# Minibinder mutants against a PKD domain-containing protein from Gillisia marina

Target sequence: TTQDLTVIVTQDEPAVITPEEVNDGSTDNCGELIFSLDRDTFDKPGVYEVVLTATDASGNTSQATATITVKREGADPKQAHVVPTMLTRTSIAKVILPFNGRISEVHVMETETNNYKVFEGNKKNTMQIDIAPMKGTLLVKIIDAEGNVYMKKLIAL

Starting binder: MSREVRRLEERDEALWRRIARRLERAISDADDAAARGELTPAAIRRVDRLWDELVRARRRIRRLRRQ

Predicted complex (target, then binder):
Amino acid sequence: TTQDLTVIVTQDEPAVITPEEVNDGSTDNCGELIFSLDRDTFDKPGVYEVVLTATDASGNTSQATATITVKREGADPKQAHVVPTMLTRTSIAKVILPFNGRISEVHVMETETNNYKVFEGNKKNTMQIDIAPMKGTLLVKIIDAEGNVYMKKLIAL
Amino acid sequence: MSREVRRLEERDEALWRRIARRLERAISDADDAAARGELTPAAIRRVDRLWDELVRARRRIRRLRRQ
Repeated sequence: TTQDLTVIVTQDEPAVITPEEVNDGSTDNCGELIFSLDRDTFDKPGVYEVVLTATDASGNTSQATATITVKREGADPKQAHVVPTMLTRTSIAKVILPFNGRISEVHVMETETNNYKVFEGNKKNTMQIDIAPMKGTLLVKIIDAEGNVYMKKLIAL
Repeated sequence: MSREVRRLEERDEALWRRIARRLERAISDADDAAARGELTPAAIRRVDRLWDELVRARRRIRRLRRQ
């Protein structure tokens, strides 16, 4: 009477599941059941097995297992920014990841000329990049230490 | 340089520009969707695929220019 779930974890929010989600959404036709999980919170990607326990009014219990696949998604704007988005008087932009994010690499592609720069990350949540002498529309790929990828756009005038 | 090599370079340059425009639009669409809380894994994968295509097109162009 369980179902397997796929849930998403972010850097600032663990994935939280409820017994009702694991119980495939069914209601009990025979009376009142209380459902509980041996684990309901996940902060890292992976595949986990959880145990759903159903307890009836008499205290009898039954158990079933479910597989929880926890994935990390990249490219969430709350989690990555490049500022300013339009560079007019400077060639320096700032890359920003969430509080605990660590920058591993930043790639910049100049679309008009196909020029390409790679900046080695500083393993911190912010870093500056100097895109000179690039101009026009620049496409930016940010890779964090966990392999998450974020894509952004800049305009350099 | 042969006329055939020049034709291939011009074709790959056109392909580059087409992919670059698609990637720019895909990034903008993903940013807009994320602002509404509607960003999907499929949208992210599309951006990733387009980036990889652009890198491959870049490699072909640069190889042709060295000939």

All structures and binding outcomes described here come from computation, not experiment.

## The two helices and their margins

Introduced into the starting binder, L23->I + D48->L + R58->W gives a severely compromised predicted affinity. Originally, L23 rests against target L139, D48 grazes target V149 and M151, and R58 lies along target N114 and Y116, hydrogen-bonding to the N114 backbone. The mutant has no reliable pose, and the three effects cannot be separated. The starting binder remains the template, the best design so far.

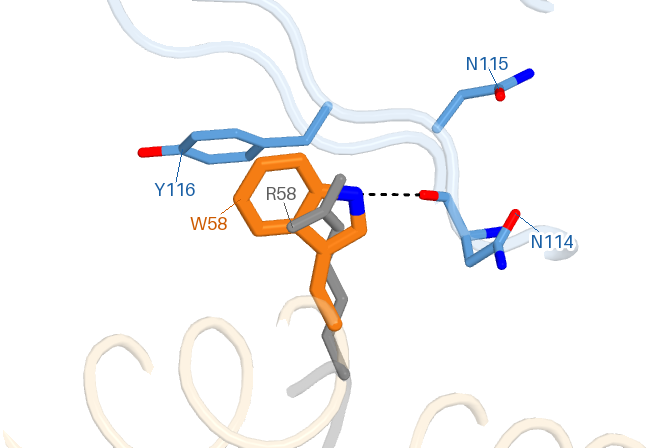
R58->W beside target N114, N115 and Y116, with the old side chain gray, the new one orange and target residues blue. Dashes in these pictures mark polar contacts in a single prediction; a bond that most other predictions lack is treated as absent in the text.

Due to A34->M, the predicted interaction is badly undermined, and no dependable pose remains. A34, on the first helix, has no steady contact with the target, so lost contacts do not explain the result. There may be too little room for methionine.

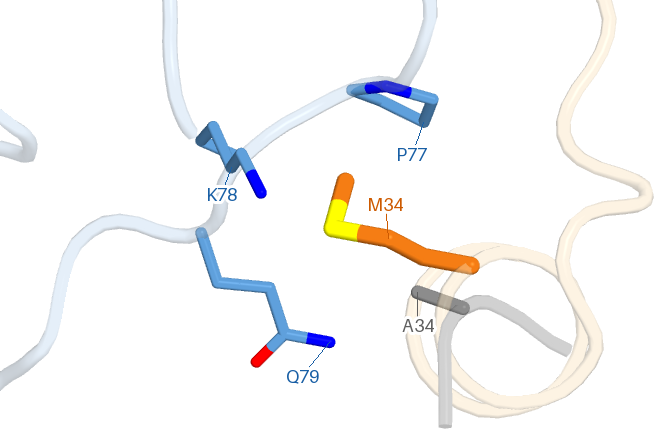
A34->M with target P77, K78 and Q79.

Should L54->Y be made, recognition of the target is expected to deteriorate sharply. L54, on the second helix, makes a hydrophobic contact with target M109, whereas the mutant cannot be placed with confidence. A larger, rigid ring with a polar tip probably fits this spot poorly.

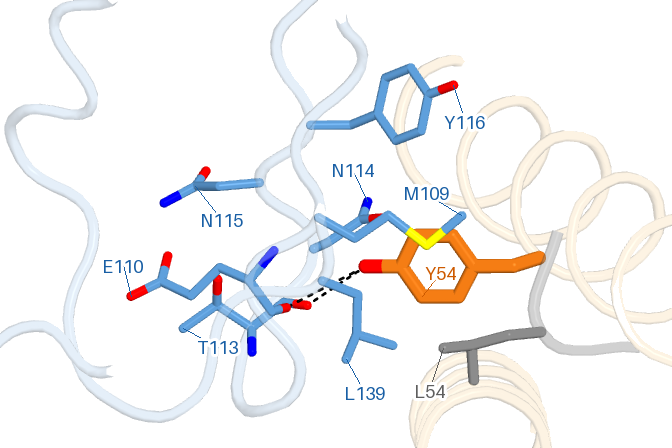
L54->Y with target M109, Y116, L139 and nearby residues.

V47->S is a large loss for predicted binding. V47, also on the second helix, lies against target M151, and the mutant has no reliable pose. Serine likely offers too little nonpolar surface to cover the methionine.

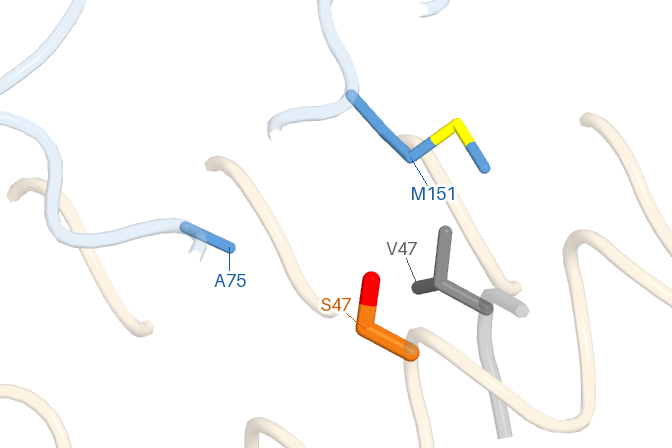
V47->S, overlaid on the template's pose, with target A75 and M151.

With A35->E + D48->N, the binder has an improved predicted affinity and becomes the template. E35 brushes target A75, where alanine had no steady contact. N48 grazes target V149 and M151 just as aspartate did. Removing a charge beside these nonpolar residues may help, although this mutant alone cannot apportion the credit.

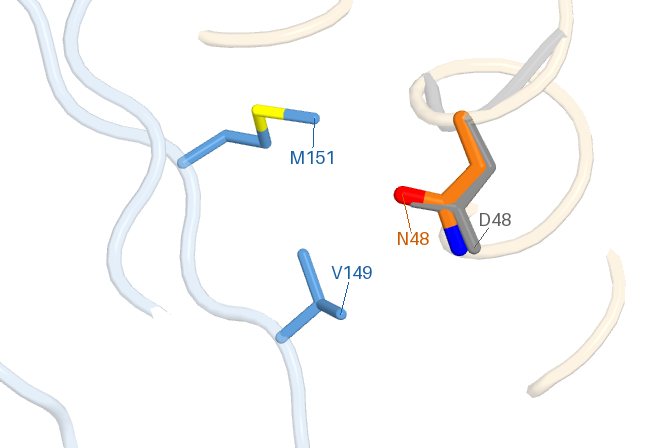
D48->N with target V149 and M151, the old binder overlaid on the new pose.

Due to A20->G + L23->G + R58->H, the modelled interaction is greatly weakened, leaving no trustworthy pose. In the template, A20 meets target T111, L23 meets target L139, and R58 engages target N114 and Y116. Glycines remove packing surface and tend to loosen helices, while histidine lacks arginine's reach. Any of these could contribute.

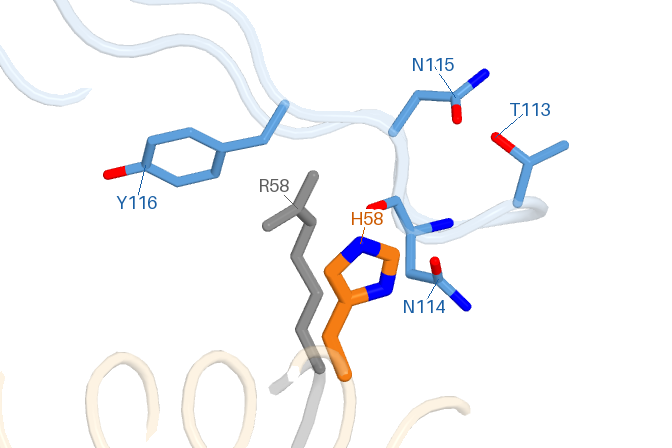
R58->H, overlaid on the template's pose, with target T113, N114, N115 and Y116.

Should the reversion E35->A be made, predicted recognition continues essentially unaltered. The faint contact with target A75 disappears at no evident cost, which points to D48->N as the source of the earlier gain. The template keeps E35.

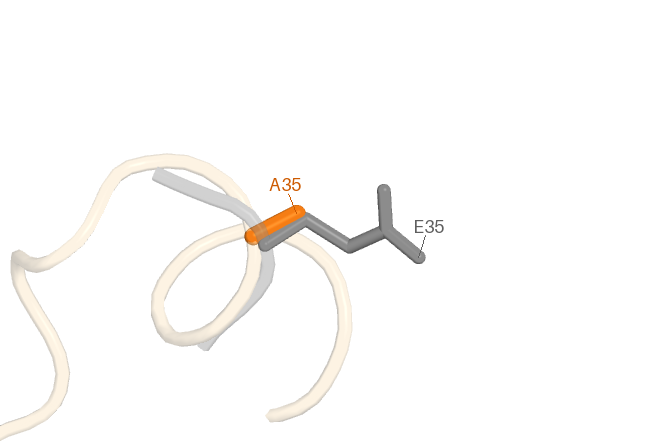
E35->A, the old binder overlaid on the new pose, with no target residue close enough to draw.

## The connecting loop and its surroundings

E38->T is a gain for predicted binding and is carried forward. Neither side chain at this loop position touches the target steadily. Nearby, however, binder A34 now meets target P77 and K78, and binder L39 meets P77. The effect is presumably indirect, perhaps a change in how the turn between the helices settles.

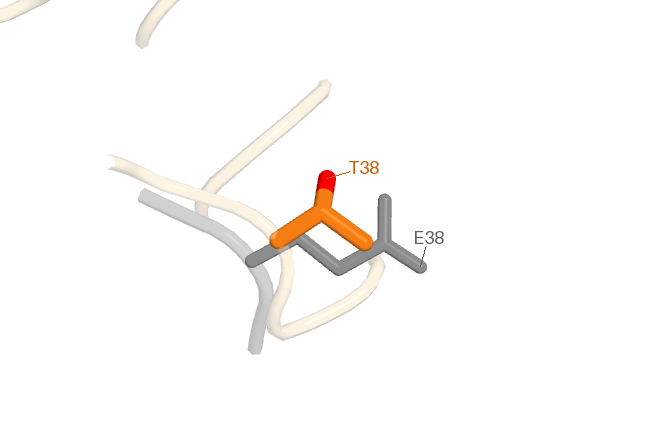
E38->T, the old binder overlaid on the new pose, with no target residue within drawing range.

Introduced into this template, E35->Q + L54->N gives a far poorer predicted affinity and no reliable pose. E35 had by now come to rest against target K78, and L54 against target M109. A polar asparagine seems ill suited to the methionine, and position 54 has already proved sensitive, but a contribution from E35->Q cannot be excluded.

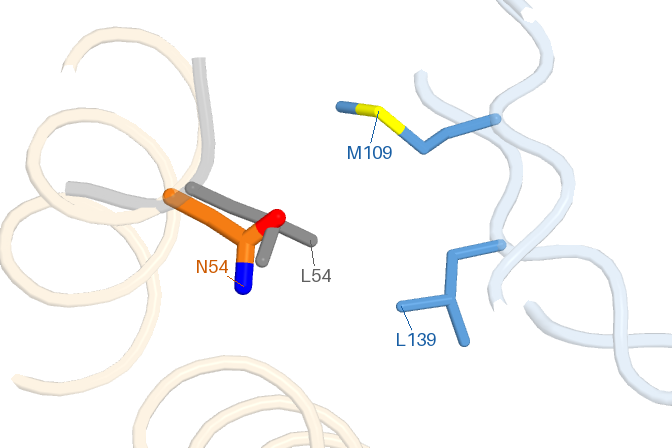
L54->N, overlaid on the template's pose, with target M109 and L139.

## The region from target M109 to Y116

Due to R58->K, the predicted interaction is strongly undermined. Arginine lies along target N114 and Y116 and bonds to the N114 backbone. Lysine instead contacts target M109 and T113 and bonds to the backbone of E110 and T113. The pose shifts, with binder W16 leaving target M109 and binder A20 leaving target T111. A new salt bridge from binder R17 to target E112 does not compensate. Positive charge alone thus appears insufficient, and arginine's broad, flat end may hold the pose.

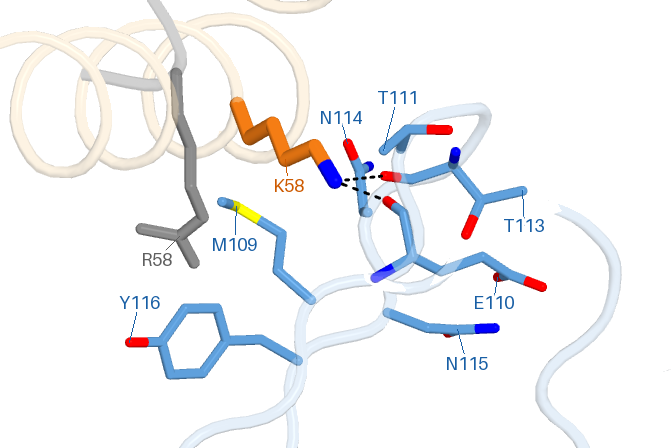
R58->K with target M109, E110, T113, N114, Y116 and their neighbours.

Should W16->T be made, recognition is predicted to deteriorate greatly. On the first helix, W16 covers target M109, T111 and N114 and hydrogen-bonds to the T111 backbone, whereas threonine makes no steady contact. Binder R58 gains backbone bonds to target E110, T111 and T113, but these apparently cannot replace the ring. Binder A34, L39 and I44 also lose contacts.

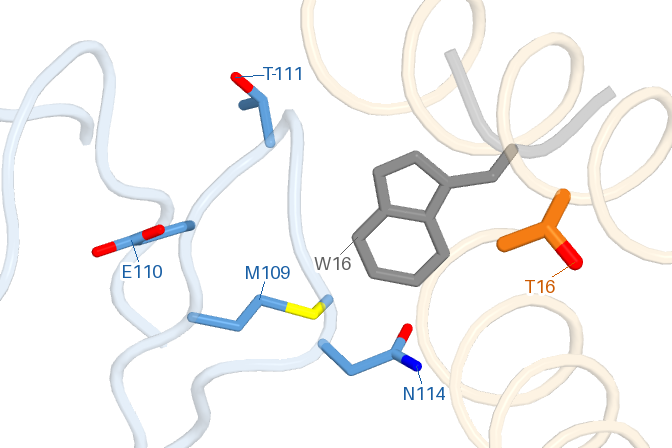
W16->T with target M109, E110, T111 and N114.

W16->F is a predicted gain for binding and enters the template. Phenylalanine covers the same target M109, T111 and N114 without the hydrogen bond. Binder R58 now also touches target M109, while a salt bridge from binder R45 to target E73 is lost. Aromatic packing seems to matter more here than the bond, and the smaller ring may leave R58 more room.

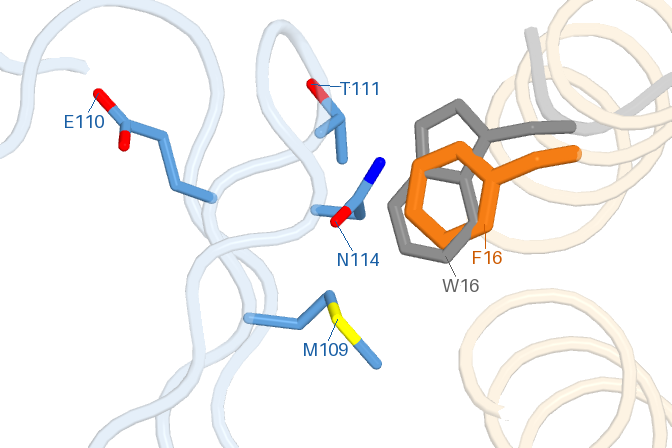
W16->F with target M109, E110, T111 and N114.

## The strands bearing target L139 and M151

Introduced together, I27->F + R45->K gives a heavily compromised predicted affinity. On the first helix, I27 contacts target M151 and K152, and phenylalanine extends this to target L139, V140, K141 and K153. However, the pose shifts and binder F16 loses target M109, T111 and N114. Position 45 has no steady contact before or after, so the bulky ring is the likelier cause, though it is not tested alone. Extra local contacts can cost an anchor elsewhere.

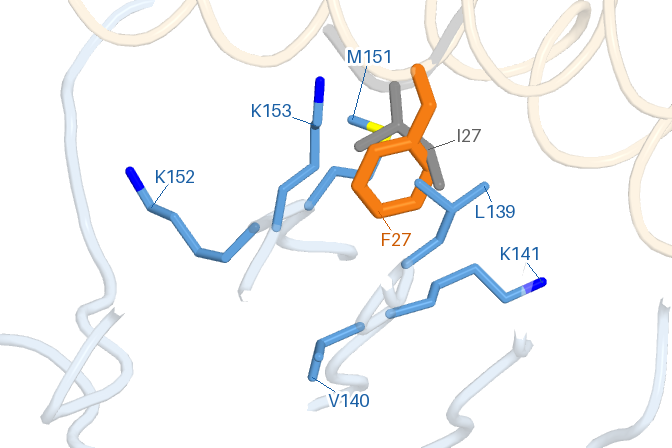
I27->F with target L139 to K141 and M151 to K153, the old binder overlaid on the new pose.

Due to D12->A + P41->R + V47->R, the modelled interaction is reinforced, and this mutant becomes the template. Position 12 stays out of contact, and R41 gives up proline's contact with target E73. R47 keeps valine's contact with target M151, adds Y150 and hydrogen-bonds to the V149 backbone. Unlike serine, arginine has a long aliphatic stem that may cover the methionine, but its share of the gain is not isolated. Elsewhere, binder I27 gains target L139, binder A34 moves from target P77 and K78 to Q79, and binder S28 loses its bond to target K153.

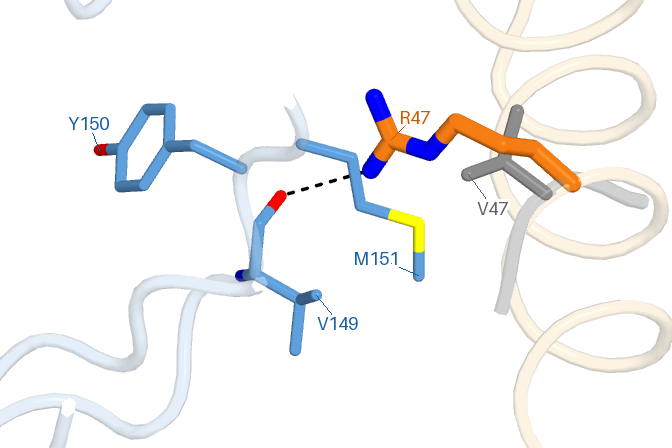
V47->R with target V149, Y150 and M151, the old binder overlaid on the new pose.

Should I27->D be made, predicted recognition deteriorates drastically, and no credible pose is found. I27 now sits against target L139, M151 and K152. Burying a carboxylate on the two hydrophobic residues probably costs more than the nearby lysines can repay.

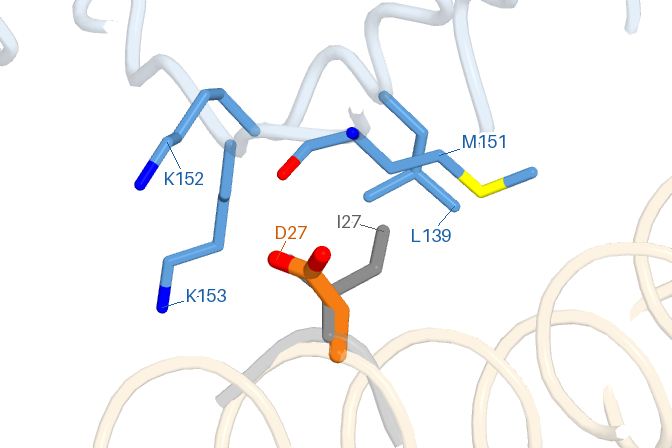
I27->D, overlaid on the template's pose, with target L139, M151, K152 and K153.

L23->W is a major loss for predicted binding. Tryptophan keeps leucine's contact with target L139 and reaches target M151, but binder I27 loses L139. Binder V55 also leaves target Y116, and binder R62 loses its bond to target N114. The large ring seems to displace its neighbours from the surface.

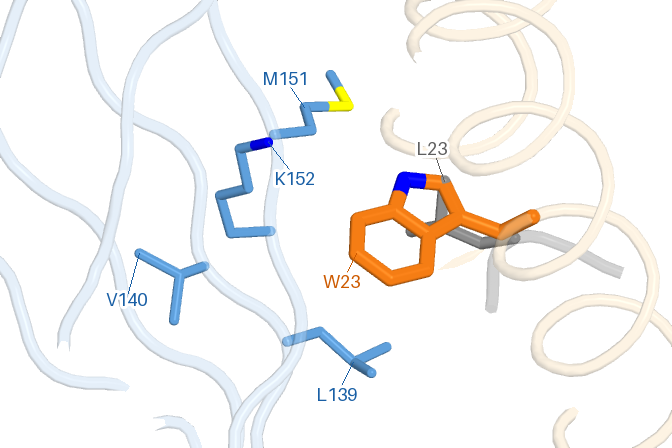
L23->W with target L139, V140, M151 and K152.

## The end of the second helix

Introduced into the template, R62->S gives a predicted affinity that is roughly conserved. R62 hydrogen-bonds to target N114, whereas serine makes no steady contact, so this peripheral bond appears dispensable. The template keeps R62.

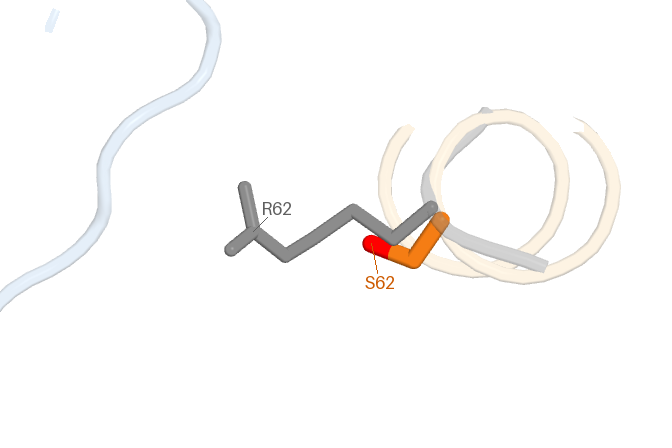
R62->S, the old binder overlaid on the new pose, with no target residue near enough to draw.

## The interface as a whole

The best design carries D12->A + W16->F + A35->E + E38->T + P41->R + V47->R + D48->N. Its interface is modelled with confidence, and it is predicted to bind far better than the starting binder.

Final binder: MSREVRRLEERAEALFRRIARRLERAISDADDAAERGTLTRAAIRRRNRLWDELVRARRRIRRLRRQ

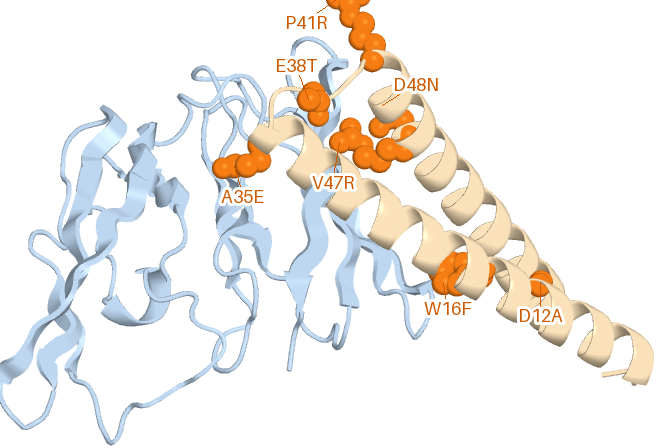
The final complex, with the target pale blue, the binder pale orange and the side chains that differ from the start as orange spheres.

The predictions favor a closely fitted hydrophobic core over target M109, L139 and M151, supplied by binder L23, I27, W51 and L54. W51 spans target H107, Y116, L139 to K141 and M151, although it is never mutated. Medium-sized aliphatic side chains are preferred at binder positions 23, 27 and 54.

On one flank, the predictions favor an aromatic ring at binder position 16, phenylalanine over tryptophan, and arginine at 58 against target N114 and Y116. On the other, they favor enough nonpolar surface at 47 to cover target M151, with arginine also reaching the strand backbone, and neutral asparagine over aspartate at 48. Threonine is preferred to glutamate at loop position 38. Binder E24 and D31 form salt bridges with target K153 and K152 respectively, but their importance is untested. Binder positions 35 and 62 tolerate smaller residues.

The predictions argue against large rings or polar groups at binder positions 23, 27 and 54, though some of that evidence comes from combined mutations. They also disfavor small polar residues at 16 and 47, methionine at 34 and lysine at 58.